# Antibody Fv designs against a bacterial MoaD/ThiS family protein

Target sequence: MNIDVKLIGLFQTGRFKQEDRDYPFGTKVQDVFDDLCLPQQHFGAVLIEGVHAASDTVLVEGDRLVLLPFVDGG

Starting heavy (HC) and light (LC) chains, each numbered sequentially: VH: QVQLQQPGTDLVKPGASVKLSCKASGYIDDDVWFHWVKQRPGQGLEWIGNIILDVAFKNQNEKFKNKATLTVDKSSSTAYMHLSSLTSEDSAVYYCAIRSLDIDYWGQGTTLTVSS VL: DIVMTQSQKFMSTSVGDRVSVTCKASQNVNEYVAWYQQKPGQSPKALIYSASTRYSGVPDRFTGSGSGTDFTLTISDVQSEDLTEYFCEQSRNMLSTFGGGTKLEIK

Computed backbone of the complex, before any changes:
Amino acid sequence: MNIDVKLIGLFQTGRFKQEDRDYPFGTKVQDVFDDLCLPQQHFGAVLIEGVHAASDTVLVEGDRLVLLPFVDGG
Amino acid sequence: QVQLQQPGTDLVKPGASVKLSCKASGYIDDDVWFHWVKQRPGQGLEWIGNIILDVAFKNQNEKFKNKATLTVDKSSSTAYMHLSSLTSEDSAVYYCAIRSLDIDYWGQGTTLTVSS
Amino acid sequence: DIVMTQSQKFMSTSVGDRVSVTCKASQNVNEYVAWYQQKPGQSPKALIYSASTRYSGVPDRFTGSGSGTDFTLTISDVQSEDLTEYFCEQSRNMLSTFGGGTKLEIK
């Protein structure tokens, strides 16, 4: 299953800005987050096809996934 | 250094709409959040919403769901807030701000007066 | 909705004193609290982020503490320019709420 993954801001450090990646069918957003070793404490939002989605959302072929951090002091 | 440029004042009639602007001058990363904050005379701060420049994803105070619409123009590093169906309750100073890790920039605010 | 309560709207203090401004969240906000100073006729200025980390250029007499629901901004060795208004803000889940503000006044 091929997913377009875009990382915003601090999530890019040591990784990439945007990349097509292969994942097994049944892969969830949180699984991608974990695979990339992203810091959970900076989790902000997830967009799939430009729409806000939950971290337990199951991905499908061709999804465009955007992972946003939130690091504001609140 | 980044400065946030907001028009100083705007005078509008009840029932009208207005589009407030907040232009960032200088270099900023596109992963910054623009925040909008309302302050009525002699009152506290009220958060309206935020929007991230890169992907225009936004979060908004439910109170302002039908009052304010937030947009960005990535190419000009400008955030906009459209206020609709204006009443005297909308007369306030509207601040924009950018915050990212050890960074805190505030505009000087736009004083909006809704008067016949 | 997460409500941020600053129970003291006004506090009296003297130059050189130590004063603590409190803020209570209606539910757990972890460490996602910022503190702001606002002088009359000016934009707010951030002092603290992540409950306890000072912004660059903020004097070390300003100290933030707390987590979860109870947060404190402490000002040691109060200066005359510190006699103004302070707001807390939570932003857990990227939705922000300000406290009602606390004005520090001369005793």

All structures and all changes in binding were computational predictions, untested by measurement.

## HC D102G

HC D102, in CDR-H3, had no stable contact with the target. Its mutation to glycine was predicted to be harmless, and the starting design remained the incumbent. The glycine made no contact either, although target V71 exchanged HC L101 for HC W33 as a partner.

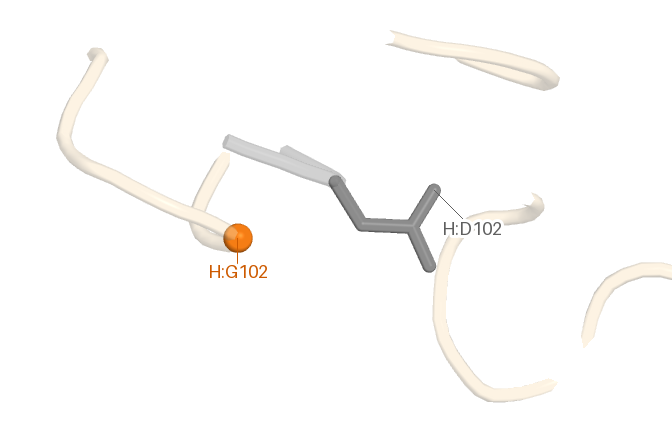
HC D102G, with no target residue close enough to draw; close-ups show old side chains in gray, new ones in orange and target residues in blue. Each close-up shows one of several predicted models, with close polar atoms joined by dashes; the text follows the consensus of the predictions, so the two can differ.

## HC S100G

Nearby HC S100 also lacked a steady partner. Glycine here was predicted to be neutral and was not retained. It only grazed target G73, and the serine hydroxyl appeared dispensable.

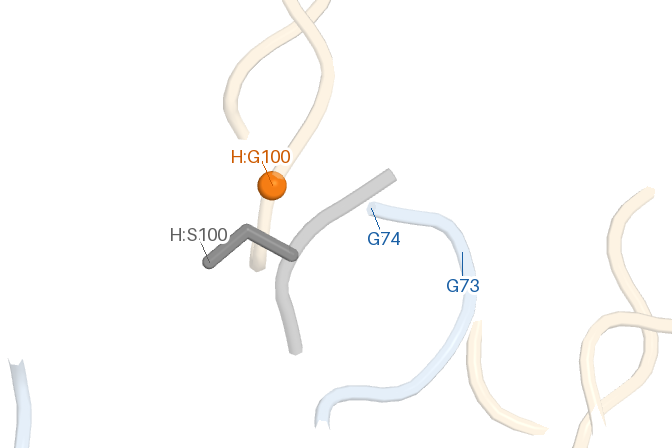
HC S100G beside target G73 and G74.

## HC D31L/HC L101E/LC S50N

HC D31 lay against target G9, HC L101 packed on target V71, and LC S50 brushed target G73. Mutating them together was predicted to be harmful, and the incumbent stood. No reliable binding pose emerged, so the damage could not be localized.

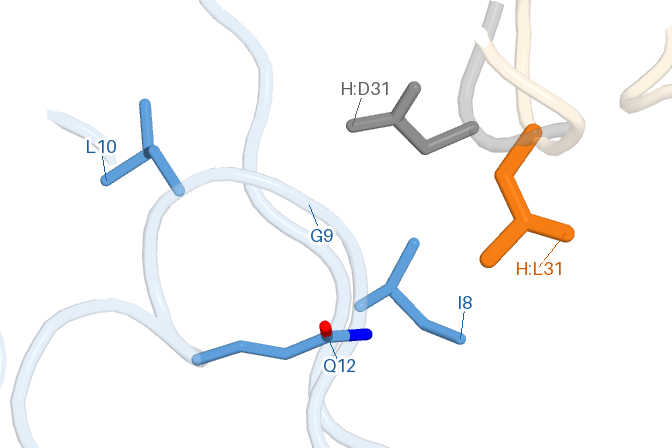
HC D31L, overlaid on the earlier pose, near target I8, G9, L10 and Q12.

## LC Y55F

LC Y55, in CDR-L2, did not engage the target. Removing its hydroxyl was predicted to be harmless, leaving the incumbent unchanged. The phenylalanine likewise found no partner.

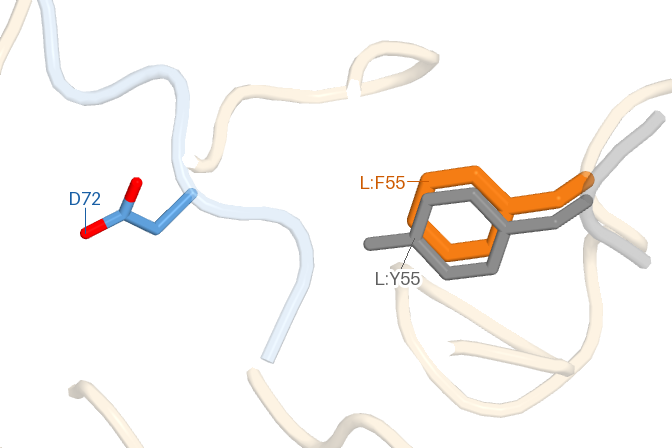
LC Y55F near target D72.

## HC D31N

This design altered only the CDR-H1 aspartate against target G9. The prediction was harmful, and the mutation was discarded. The pose again became uncertain. Asparagine preserves size but removes charge, suggesting that the carboxylate mattered, although the packing contact did not explain why.

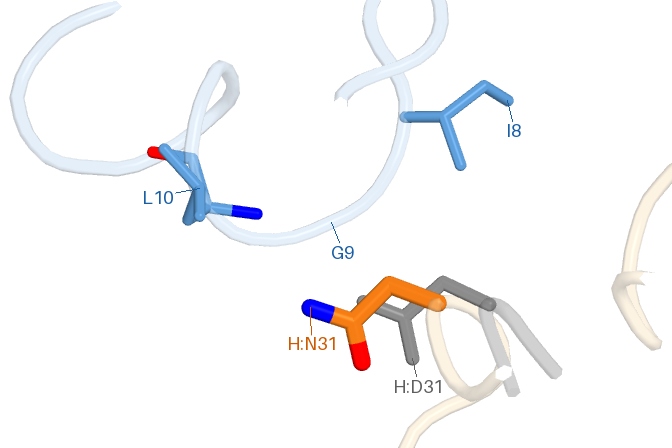
HC D31N near target I8, G9 and L10.

## LC Y32R/LC S50A/LC A51F

LC Y32 hydrogen-bonded to the target Q41 backbone and packed on G74, LC S50 skimmed target G73, and LC A51 had no partner. Predicted to be neutral, the combination did not displace the incumbent. Arginine reproduced the tyrosine's contacts, plausibly because it too is long and donates hydrogen bonds. LC A50 formed a backbone hydrogen bond with target G73, while LC F51 stayed unengaged.

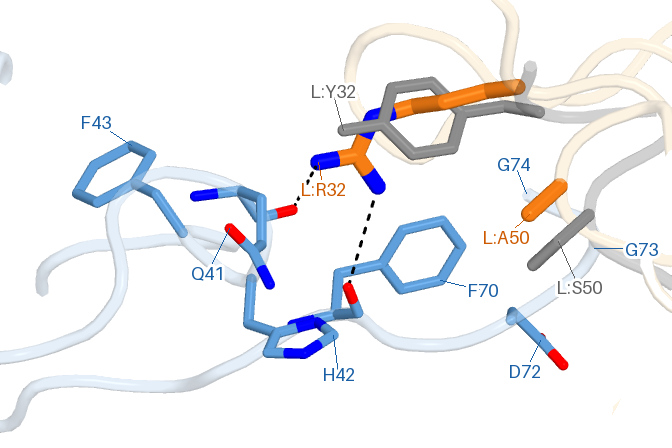
LC Y32R/LC S50A beside target Q41, F70, G73 and G74.

## HC V55I/LC Y55F/LC M94F

HC V55 rested on target L47, LC Y55 was unengaged, and LC M94, in CDR-L3, covered target G44, A45 and F70. This design was predicted to be very helpful and became the incumbent.

The pose shifted. LC F94 kept the methionine's partners and added target L68 and P69, while HC I55 lightly touched target K6, L47, V66 and L68. LC F55 remained unengaged, and HC H35 now hydrogen-bonded to the target G73 backbone. A flat ring plausibly suited the shallow surface over the glycine and alanine, but the gain belonged to the mutations jointly.

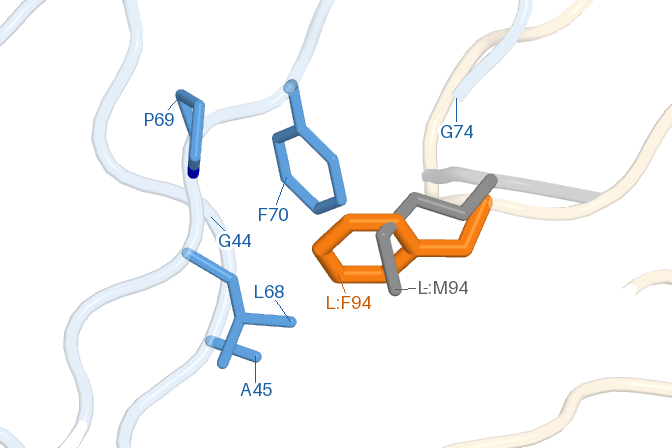
LC M94F, with the old binder overlaid on the new pose, against target G44, A45, L68, P69 and F70.

## HC W33Y/HC I52L/HC D104N/LC E31D

HC W33 packed on target L68 and G74, and HC I52 grazed target I8 and L68; HC D104 and LC E31 had no stable contacts. The prediction was helpful, so all these mutations entered the incumbent.

HC Y33 retained target G74, HC L52 settled against target I8, and the other new residues remained unengaged. HC R99 traded a salt bridge with target D72 for packing on G73. The smaller ring and differently branched leucine may have fitted better, though neither was isolated.

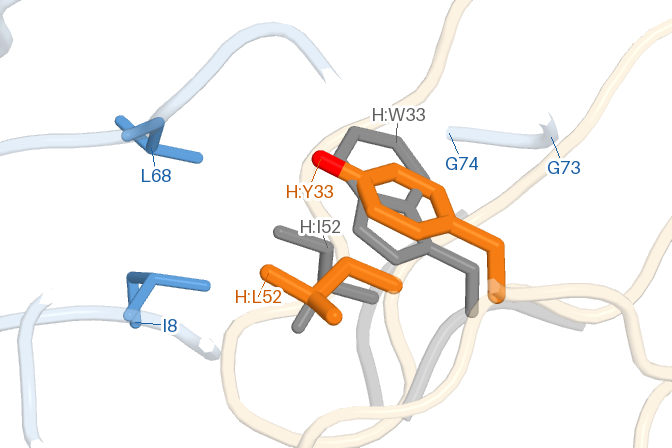
HC W33Y/HC I52L near target I8, L68, G73 and G74.

## HC Y33W/HC L101I/HC I103F/LC F94M

HC Y33 sat on target G74, HC L101 brushed target D72, HC I103 had no partner, and LC F94 covered target G44, A45, P69 and F70. Replacing them was predicted to be very harmful, and the design was dropped.

LC M94 lost target A45 and P69, HC W33 lay on target L68 instead of G74, and the HC H35 hydrogen bond disappeared. HC I101 made only glancing contacts and HC F103 no steady ones. Reduced coverage by the flexible methionine was one likely contributor.

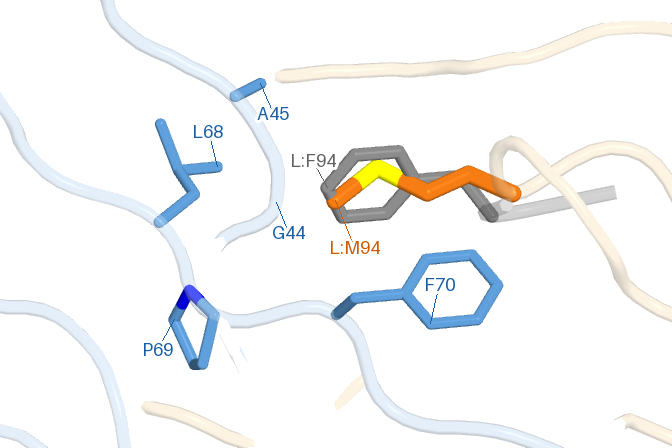
LC F94M against target G44, A45, L68, P69 and F70.

## HC Y33W/HC K58V/HC L101D/LC D31E

Here HC Y33, on target G74, and HC L101, grazing target D72, changed alongside the unengaged HC K58 and LC D31. The incumbent survived, as the set was predicted to be harmful. HC W33 packed on target L68 and G74, HC D101 brushed target V71, and the others touched nothing steadily. An acid near target D72 may have been repelled, but the contacts identified no clear cause.

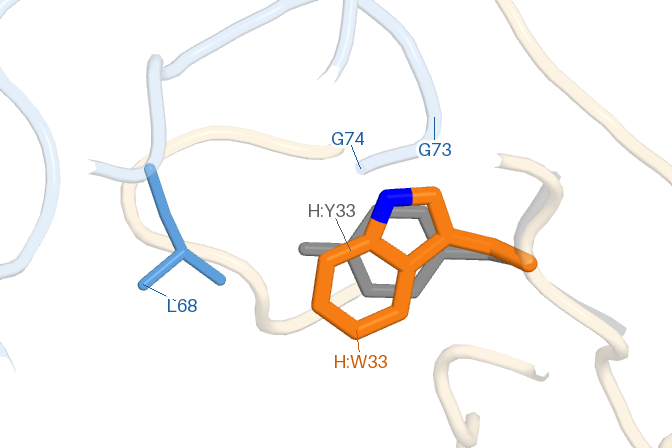
HC Y33W near target L68, G73 and G74.

## HC Y33H

The tyrosine on target G74 alone became histidine. This was predicted to be harmful and was not kept. Histidine still packed on target G74, which LC F94 now reached too. The contacts thus left the loss unexplained, although a smaller, more polar ring may have covered the site less well.

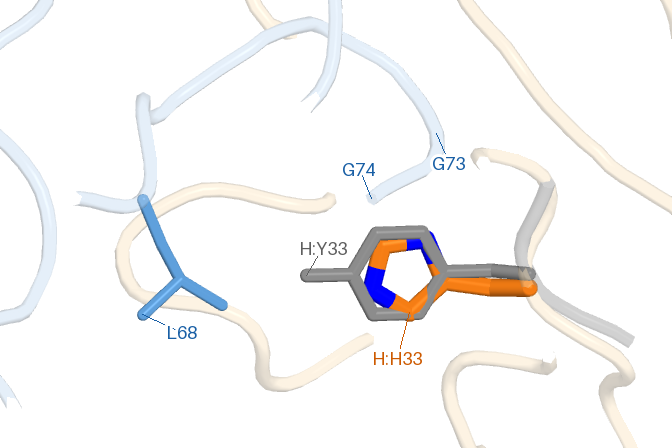
HC Y33H near target L68, G73 and G74.

## HC H35Y/HC I55E/HC S100Y/LC S50H

HC H35 hydrogen-bonded to the target G73 backbone, and HC I55 skimmed target K6, L47, V66 and L68. HC S100 grazed target D72, which LC S50 held through backbone and side chain. A very harmful prediction for this design left the incumbent in place.

HC E55 formed salt bridges with target K6 and R64, and LC H50 still bonded to target D72. However, HC Y35 merely brushed target V71, HC Y100 had no partner, and LC S91 lost its bond to target D72. Bulkier residues probably disturbed the grip on the target's C-terminal tail, outweighing any benefit from the charge pairs.

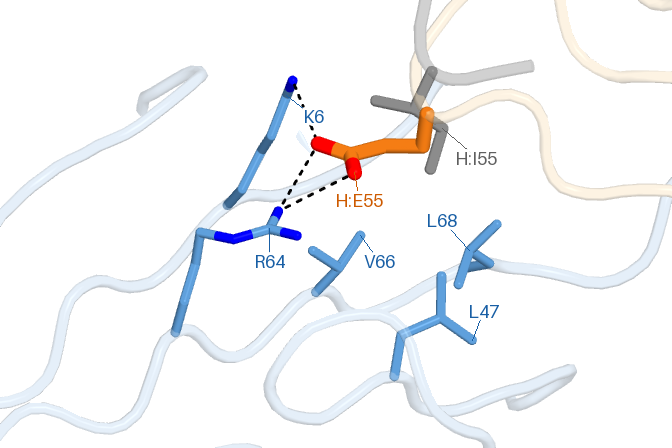
HC I55E near target K6, L47, R64, V66 and L68.

## LC S91L

LC S91, in CDR-L3, hydrogen-bonded to target D72 and the G73 backbone. Leucine was predicted to be harmful and was rejected. It made only faint contact with target V71 and G73, while HC Y33, HC H35 and LC S50 also lost interactions with the tail. The small hydroxyl-bearing residue apparently helped position the whole segment.

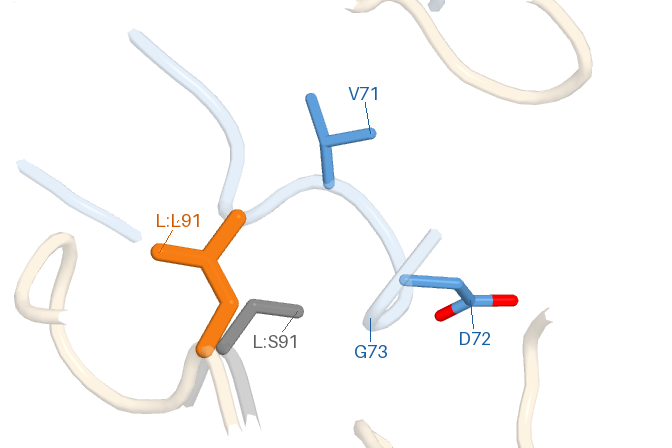
LC S91L beside target V71, D72 and G73.

## HC Y33R/HC D54G/LC Y49F

HC Y33 packed on target G74, HC D54 formed a salt bridge with target K6, and framework residue LC Y49 grazed target D72. Together the mutations were predicted to be very harmful, and none was adopted. HC R33 only skimmed target L68 and G74, while HC G54 and LC F49 had no stable contacts. Losing both ring packing and a charge pair probably contributed.

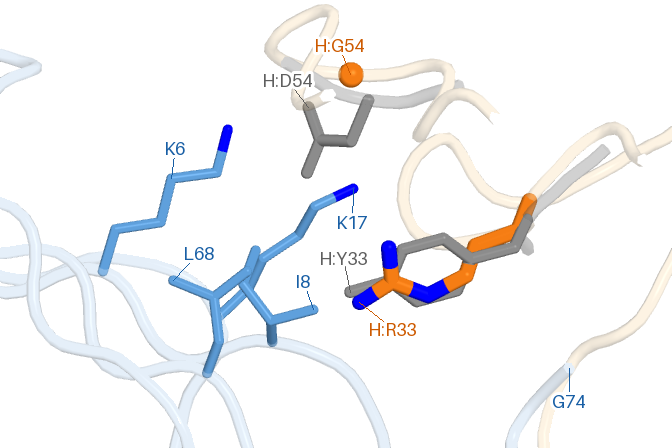
HC Y33R/HC D54G near target K6, I8, K17, L68 and G74.

## HC I103L

HC I103, in CDR-H3, had no steady target contact. Its mutation to leucine was predicted to be helpful and joined the incumbent. Leucine was equally unengaged, but HC R99 regained its salt bridge with target D72 and LC F94 reached target G74. The effect was presumably indirect, perhaps through the shape of the loop.

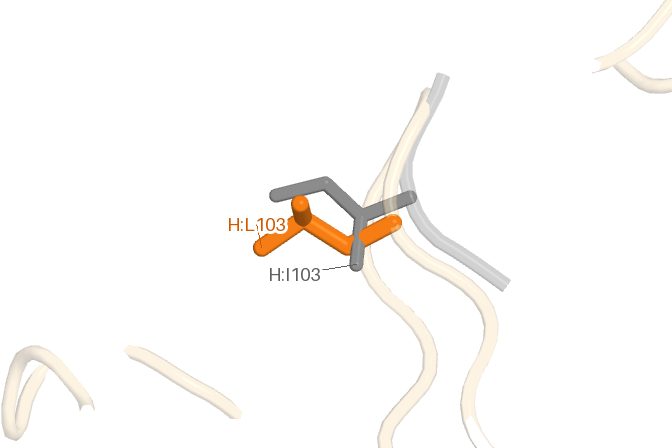
HC I103L, with no target residue close enough to draw.

## HC D30E/HC I55W/HC S100Y/LC F94M

HC D30 formed a salt bridge with target K17, HC I55 packed on target K6, HC S100 brushed target D72, and LC F94 spanned target G44, A45, P69, F70 and G74. This combination, predicted to be very harmful, was set aside. It yielded no dependable pose; added bulk and loss of the LC F94 ring were plausible but inseparable causes.

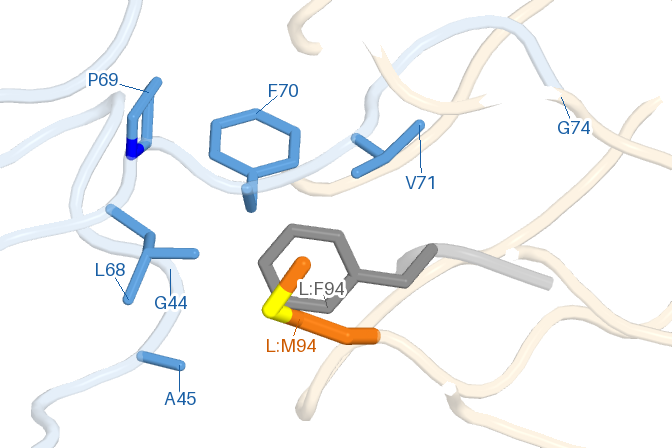
LC F94M near target G44, A45, P69, F70 and G74.

## LC Y32H

LC Y32, in CDR-L1, by now packed on target F70, V71 and D72. For histidine the prediction was very harmful, and the incumbent was retained. The smaller ring only grazed target V71, D72 and G73, and HC Y33 and HC H35 lost their tail contacts. Since arginine had been tolerated, albeit in the earlier pose and with other mutations, reach may have mattered more than aromaticity.

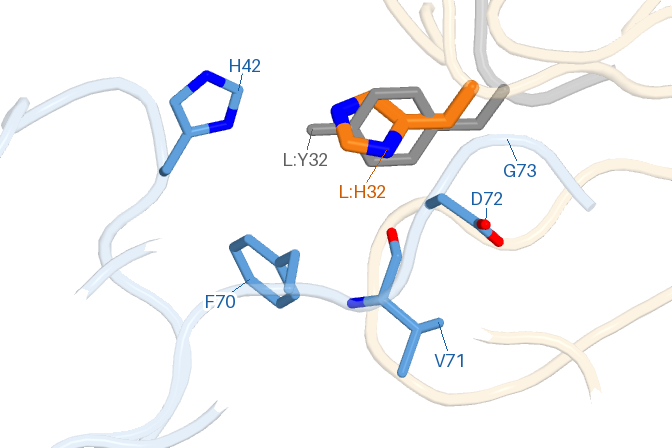
LC Y32H beside target F70, V71, D72 and G73.

## What the predictions favored

The best design carried HC W33Y/I52L/V55I/I103L/D104N and LC E31D/Y55F/M94F, and was predicted to bind far better than the start, with a confidently modelled interface.

Its sequences were: VH: QVQLQQPGTDLVKPGASVKLSCKASGYIDDDVYFHWVKQRPGQGLEWIGNILLDIAFKNQNEKFKNKATLTVDKSSSTAYMHLSSLTSEDSAVYYCAIRSLDLNYWGQGTTLTVSS VL: DIVMTQSQKFMSTSVGDRVSVTCKASQNVNDYVAWYQQKPGQSPKALIYSASTRFSGVPDRFTGSGSGTDFTLTISDVQSEDLTEYFCEQSRNFLSTFGGGTKLEIK

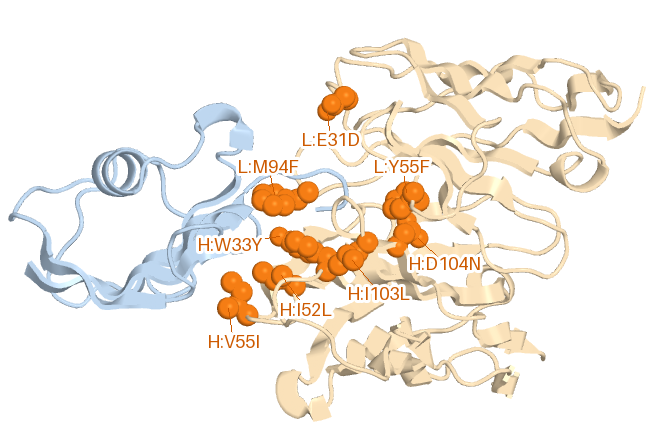
The final complex, with the target pale blue, the binder pale orange and side chains differing from the start as orange spheres.

The predictions favored enclosing the target's tail, F70 to G74, with polar groups backed by large side chains. LC S50, LC S91, HC R99 and the HC L101 backbone held target D72, and HC H35 and LC S91 bonded to the G73 backbone. Tyrosines at HC 33 and LC 32 packed along the tail.

The target's strands suited hydrophobic partners: LC F94 over G44, A45 and P69, HC F57 over A45, L47 and L68, and HC L52 on I8. Acids at HC 30 and HC 54 paired with target K17 and K6, respectively.

Single mutations argued for leucine at HC 103, and against neutralizing HC D31, placing leucine at LC 91, or shrinking either tyrosine to histidine. Combined mutations suggested, less securely, avoiding methionine at LC 94, loss of the HC D54 charge, and added bulk at HC 35, HC 100 or LC 50.